The target was a DUF7587 domain-containing protein from Pinctada imbricata.

Target sequence: MNTVDNQDLSYEINNQYNDKFVYRLLNEMEMPEQGLKAKNPSASVSIQEHVENGSWGRPSQFISTAASFDALKQFATRSVSPRKRIVKIDLRKVEESTEAAVFDLTSKENRENYLTSEKAQNFARKFQEVLIRGYIPADCIEVISDEQVFRE

Starting nanobody, numbered sequentially along the chain: QVQLVESGGGLVQAGGSLRLSCAASGFTVSGNITYWYRQAPGKEREWVAAIYGIFGITRYADSVKGRFTISRDNAKNTVYLQMNSLKPEDTAVYYCNVRAIFPDQPDEYYWGQGTQVTVSA

Co-folded model of the target and the binder:
Amino acid sequence: MNTVDNQDLSYEINNQYNDKFVYRLLNEMEMPEQGLKAKNPSASVSIQEHVENGSWGRPSQFISTAASFDALKQFATRSVSPRKRIVKIDLRKVEESTEAAVFDLTSKENRENYLTSEKAQNFARKFQEVLIRGYIPADCIEVISDEQVFRE
Amino acid sequence: QVQLVESGGGLVQAGGSLRLSCAASGFTVSGNITYWYRQAPGKEREWVAAIYGIFGITRYADSVKGRFTISRDNAKNTVYLQMNSLKPEDTAVYYCNVRAIFPDQPDEYYWGQGTQVTVSA
Repeated sequence: MNTVDNQDLSYEINNQYNDKFVYRLLNEMEMPEQGLKAKNPSASVSIQEHVENGSWGRPSQFISTAASFDALKQFATRSVSPRKRIVKIDLRKVEESTEAAVFDLTSKENRENYLTSEKAQNFARKFQEVLIRGYIPADCIEVISDEQVFRE
Repeated sequence: QVQLVESGGGLVQAGGSLRLSCAASGFTVSGNITYWYRQAPGKEREWVAAIYGIFGITRYADSVKGRFTISRDNAKNTVYLQMNSLKPEDTAVYYCNVRAIFPDQPDEYYWGQGTQVTVSA
């Protein structure tokens, strides 16, 4: 006979999300020692619009990150910024420190749920995109690269 | 239509245990924040526990820490509160509260009708 205790605890404890790290290429105005916040925390921009329009879109409530450092590095070579800073973010610590909402677009199910265009789905898949709605406290952030490493 | 239905309340002697359930319909518990609150007669409603996030982060009020455990079963769309080592001071109506998280609209809050827990000396 199945009991609620065995079934419930098993699903929560054995959820496929263990400790997870995501990475972000900082823009010139971001100071990781102060934490990170979205350009417009009060916006109601859809995930589809945020992903598809990128920097050309209106400021949104989301902070874009990549679950793959290698994918992020490839996008960093396309940046025109003369300084390239990459941070590593402990996603579990973010959730423990705040009630930030996380939208994991490395999942095909989530890409299909939140993204309607093939362009946005392809970008999110290649970038290994994870969106964070909320604030990322400084103690969740480790600077792992300075832009001068990538000029080569 | 969003619904939250609490169950599992009842009468129990001090030192005993109960398991409360909050069954949700009309939305999923895995993408949202679920709280348990309680309200004793003549007192303000107080927060008891929360479960949220993709990692299933749990939080507890100091008064229940170590005795109560919140958990969720995403397949059954249900959140549980396991209450152990119950004290008469735990006597209250227990409410499930969900903060529904939306990517592009304001969060919405939903309440259940409550389930009575009575702990006798």

All structures and binding effects were predicted from modelled interfaces rather than measured.

The first step combined I57→L/P103→L, which was predicted to bind far worse than the starting template. In CDR2, I57 had rested on the target's helical E95 and E96. In CDR3, P103 had nestled among target I47, F62, F103 and Y114, with a backbone hydrogen bond to Q61. The variant could not be placed reliably, so neither replacement could be singled out.

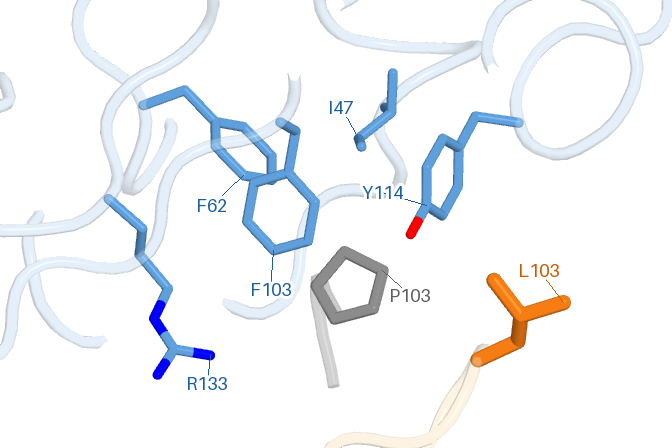
P103→L laid onto the earlier pose near I47, F62, F103 and Y114, with the old side chain gray, the new one orange and target residues blue. Dashes in these pictures mark polar contacts in a single prediction; the text goes by what most predictions agree on, which may be fewer bonds.

Against the target, the CDR2 variant F55→S performed worse than the template in the model. The phenylalanine had covered target Y17, K20, L91, R92 and E95. Serine only hydrogen-bonded to E95, and the pose shifted. A small polar group was probably a poor substitute for that broad nonpolar contact.

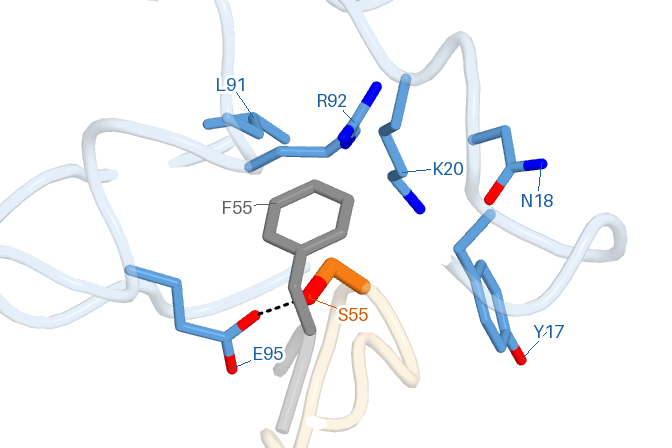
F55→S beside target Y17, K20, L91, R92 and E95.

For the binder carrying I57→K, predicted association was disfavored relative to the template. Lysine formed a salt bridge with target E96, as did binder R59, but no longer touched E95. In the shifted pose, binder Y52 and R59 lost their hydrogen bonds to the target backbone, a loss the new charge pairs apparently did not repay.

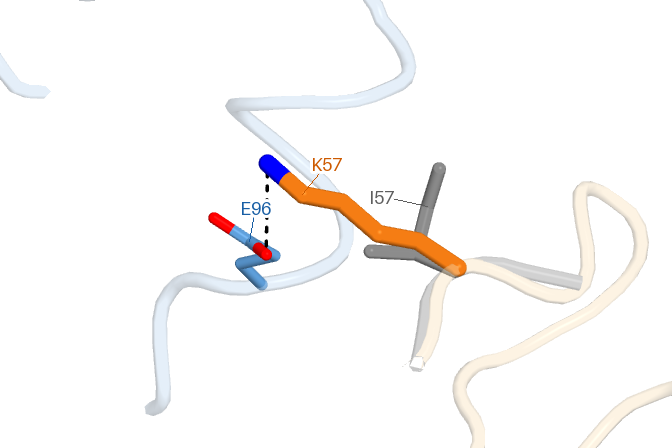
I57→K near target E96, with the old binder laid onto the new pose.

With F55→V/D107→S, predicted affinity held roughly steady, and the template was retained. Valine kept the backbone hydrogen bond to target E95 but packed only against R92, while serine gave up the CDR3 salt bridge to target R133. As the pose moved, binder I101 reached target F103 and binder P103 gained a backbone hydrogen bond to R133, perhaps offsetting the losses.

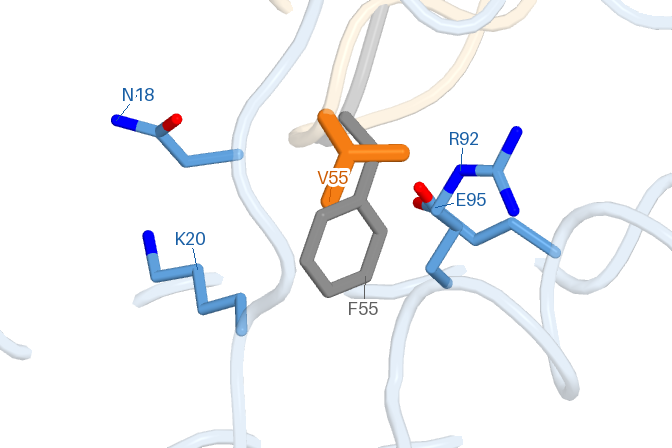
F55→V near target K20, R92 and E95, with the old binder laid onto the new pose.

Versus the template, G53→R in CDR2 was predicted to bind better. Glycine had only grazed target E95. Arginine bonded to E95 through its own backbone and also hydrogen-bonded to the backbone of target V102, linking a helix and a strand. Binder Y52 and R59 lost their bonds to the target backbone as the pose adjusted, but Y52 and I54 gained packing on the helix. This variant became the template.

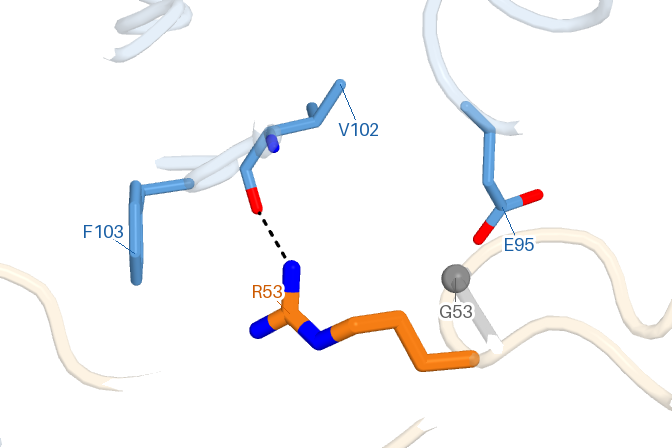
G53→R beside target E95, V102 and F103.

The F55→Y/P103→I variant performed worse than the new template in the prediction. Tyrosine still met target K20 and L91 but lost R92 and the contacts with E95, including the backbone hydrogen bond. Isoleucine reproduced the proline's contacts. The contacts thus pointed toward position 55, although the two effects were not separated.

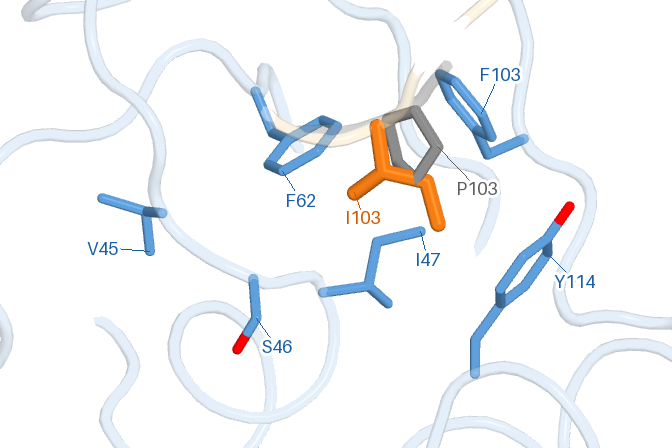
P103→I among target I47, F62, F103 and Y114.

For F55→M, association was computed to be less favorable than for the template. Methionine touched target Y17, K20 and R92, but lost L91 and E95, along with the backbone bond. Nonpolar character alone evidently did not suffice here, and shape probably mattered too.

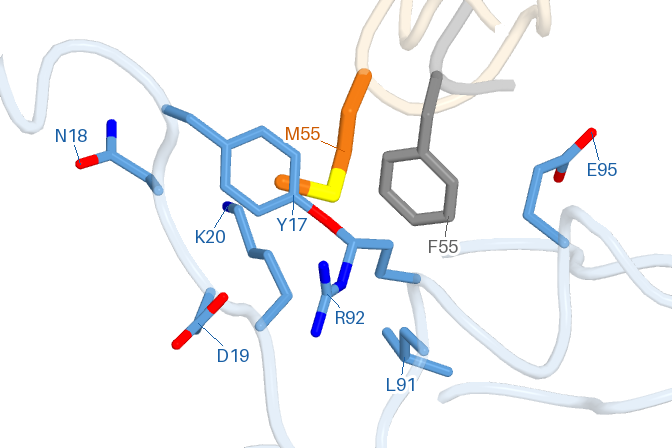
F55→M near target Y17, K20, L91, R92 and E95.

When the binder was modified by R53→Q, its predicted affinity fell. Glutamine preserved the hydrogen bonds to target E95 and V102 and added packing on A101 and V102. However, binder I54 lost its packing on E95, and binder R99 its bond to the backbone of target T98. Arginine's positive charge may also have suited the acidic neighborhood of E95, though no salt bridge was seen.

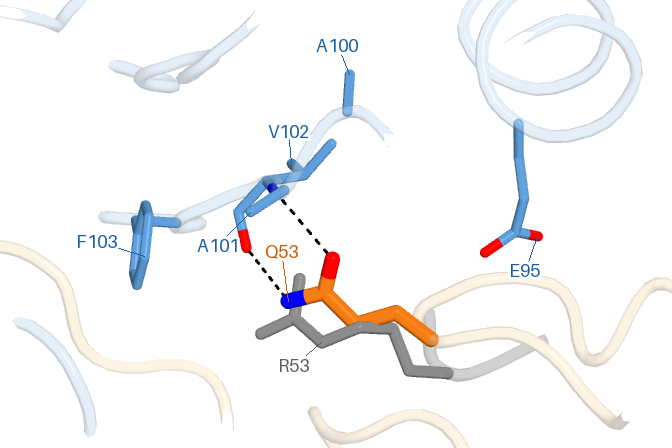
R53→Q beside target E95, A101 and V102.

Versus the template, Y52→L in CDR2 was expected to bind about equally well, and it was not carried forward. Leucine kept the packing on target E95 but not E96. Binder I57 gained contact with E95, while binder R59 lost its salt bridge to E96. Neither the aromatic ring nor that charge pair appeared essential.

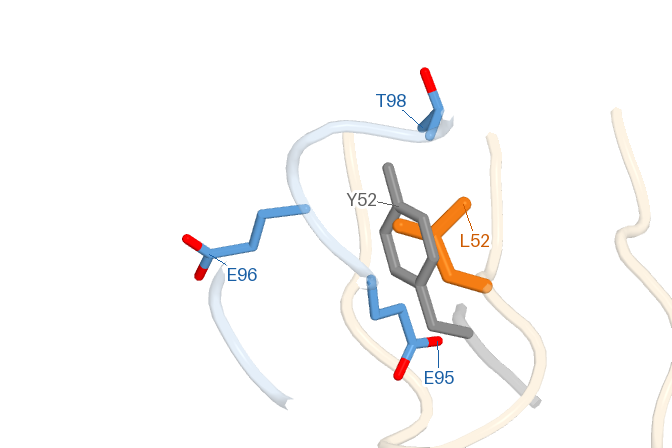
Y52→L beside target E95 and E96.

Against the target, the CDR2 variant I54→K was predicted to perform worse than the template. Isoleucine had packed on target E95 and V102. Lysine kept the backbone bond to E95 and formed a salt bridge with the target's D104, but lost that packing and brought its charge close to target K20. Repulsion and lost nonpolar contact plausibly outweighed the bridge.

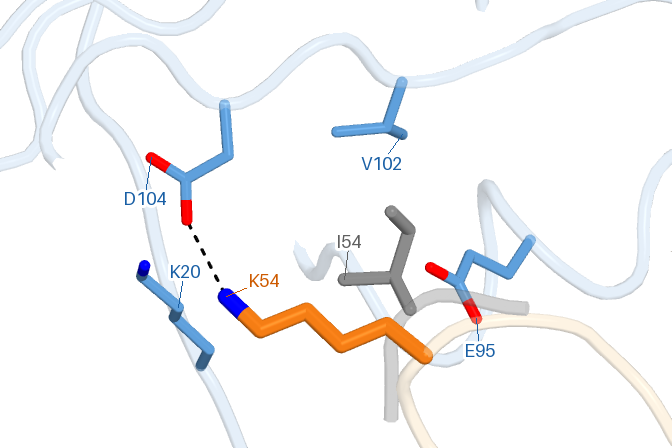
I54→K among target K20, E95, V102 and D104.

For the binder carrying R59→Y/D107→N, modelled association was strongly disfavored relative to the template. The replacements removed the charges that had paired with target E96 and R133, and no dependable pose emerged. Each bridge had been lost separately in variants that held level, so their joint loss, or the new side chains themselves, may have been responsible.

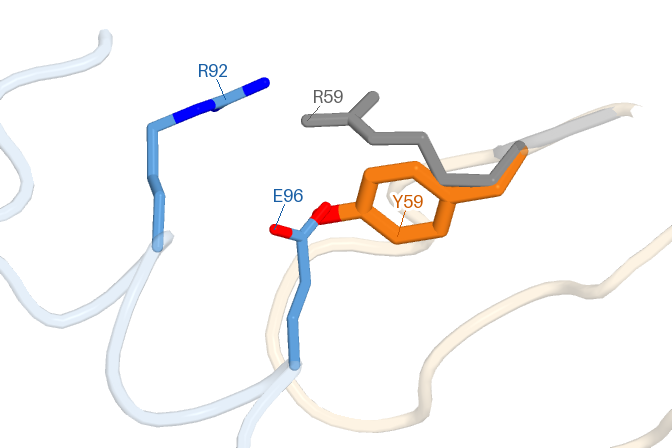
R59→Y laid onto the earlier pose near target R92 and E96.

With D104→L in CDR3, predicted affinity fell. Aspartate had lain against target S44 and S46, and leucine added V45 and a backbone hydrogen bond to S44. The neighboring binder P103, however, lost contact with target F62 and Y114. Extra contact on the loop seemed to come at the expense of the aromatic cluster.

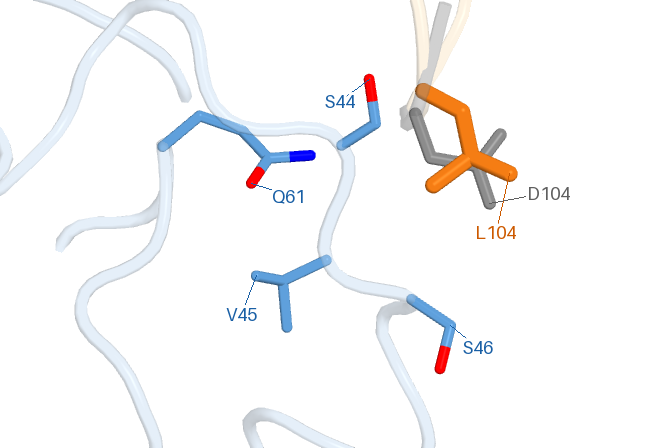
D104→L along target S44, V45 and S46.

Versus the template, I57→G/I101→L was computed to bind worse. Glycine lost the packing that I57 by then made on target R92. In CDR3, leucine left target F103 and merely brushed A101, and the pose shifted. Both sites lost packing, so either could have contributed.

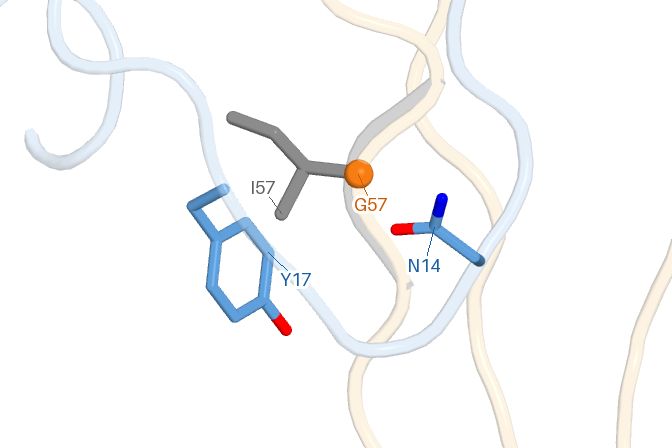
I57→G near target N14 and Y17, with the old binder laid onto the new pose.

The P103→M/D107→Q variant performed far worse than the template in the model. Methionine retained most of the proline's contacts but lost target F62, and glutamine traded the R133 salt bridge for hydrogen bonds to R133 and the T98 backbone. In the shifted pose, binder F55 lost its backbone bond to target E95. Removing the rigid proline may have loosened CDR3, but the contacts did not fully explain so large a drop.

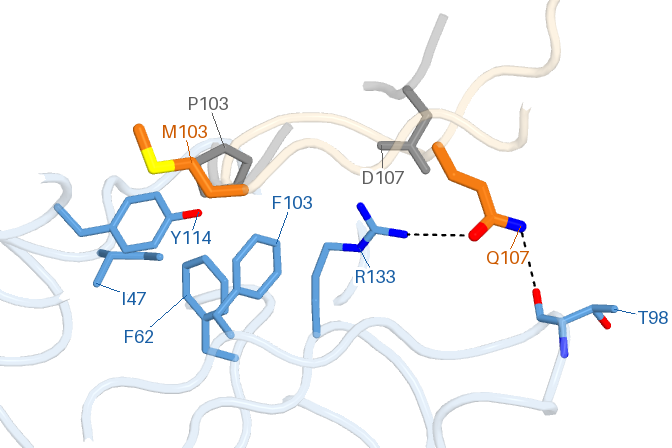
P103→M/D107→Q with target I47, F62, T98, F103, Y114 and R133.

For the binder carrying I54→W, predicted association was weaker than for the template. Tryptophan kept the backbone bond to target E95 and the packing on V102, but no longer packed on E95. The pose moved, and binder Y52 lost target E96. Taken with the lysine result, this suggested a site suited to a compact nonpolar residue.

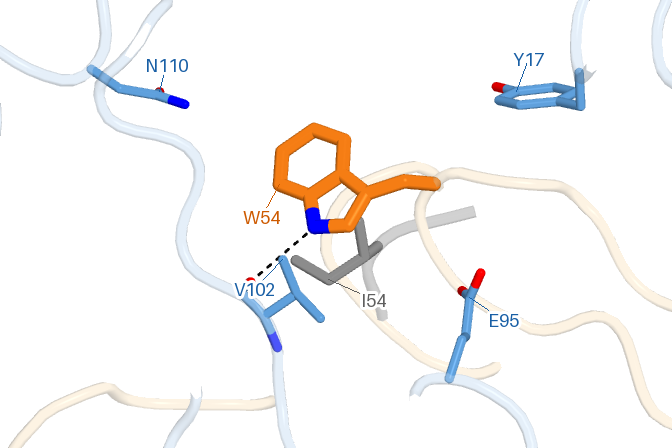
I54→W near target Y17, E95, V102 and N110.

Through F55→L/I57→F, predicted affinity rose, and the pair entered the template. Leucine preserved the packing on target K20, L91 and R92 and the backbone bond to E95. Phenylalanine extended position 57 from R92 alone across E95 and E96, where a flat ring could cover the carbon stems of these charged side chains. Binder R99 gained bonds to the backbone of target S97 and A100, although binder R59 came close to the like charge of R92. Broader coverage of the helix was a plausible cause, but the credit belonged to the pair.

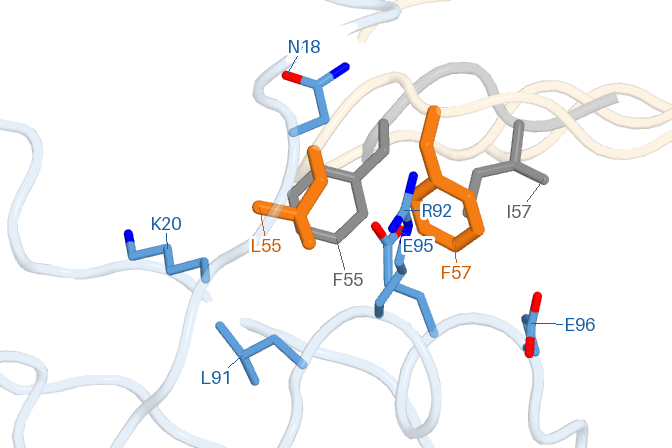
F55→L/I57→F against target K20, L91, R92, E95 and E96.

Versus that template, I33→T in CDR1 was predicted to bind better and was kept. Both side chains made only glancing contact with target E95, so the contacts did not explain the gain. A smaller, more polar residue may simply have been easier to accommodate near the carboxylate.

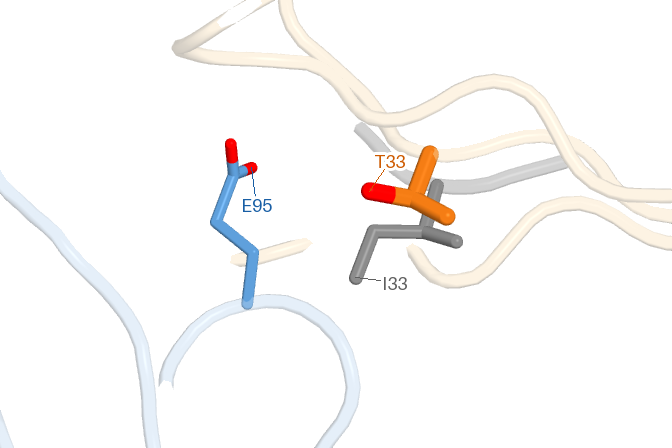
I33→T near target E95.

The best design overall carried I33→T/G53→R/F55→L/I57→F. It had a confidently modelled interface and was predicted to bind far better than the starting nanobody.

Final sequence: QVQLVESGGGLVQAGGSLRLSCAASGFTVSGNTTYWYRQAPGKEREWVAAIYRILGFTRYADSVKGRFTISRDNAKNTVYLQMNSLKPEDTAVYYCNVRAIFPDQPDEYYWGQGTQVTVSA

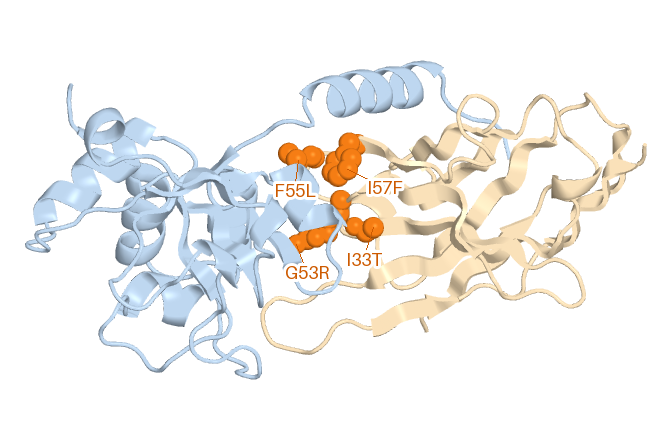
The final complex, with the target pale blue, the binder pale orange and side chains that differ from the start as orange spheres.

The predictions favored a binder that held the target's L91–E96 helical stretch with CDR2, with backbone hydrogen bonds from positions 53 to 55 converging on E95. The preferred side chains were arginine at 53, reaching the target's V102 backbone, compact isoleucine at 54, and leucine at 55 paired with phenylalanine at 57. Position 52 accepted tyrosine or leucine, and threonine was preferred to isoleucine at 33.

In CDR3, the favored design had R99 bonding to the target backbone at S97, T98 and A100, I101 against target A101 and F103, and proline at 103 among target I47, F62 and F103. Every variant lacking that proline fared worse, though each carried a second replacement. The salt bridges from binder R59 to target E96 and from binder D107 to target R133 seemed individually dispensable but risky to remove together.

The predictions argued against lysine at 54 or 57, tryptophan at 54, serine or methionine at 55, and leucine at 104. On this surface, a new salt bridge or added local contact tended not to pay when it displaced existing packing or backbone hydrogen bonds.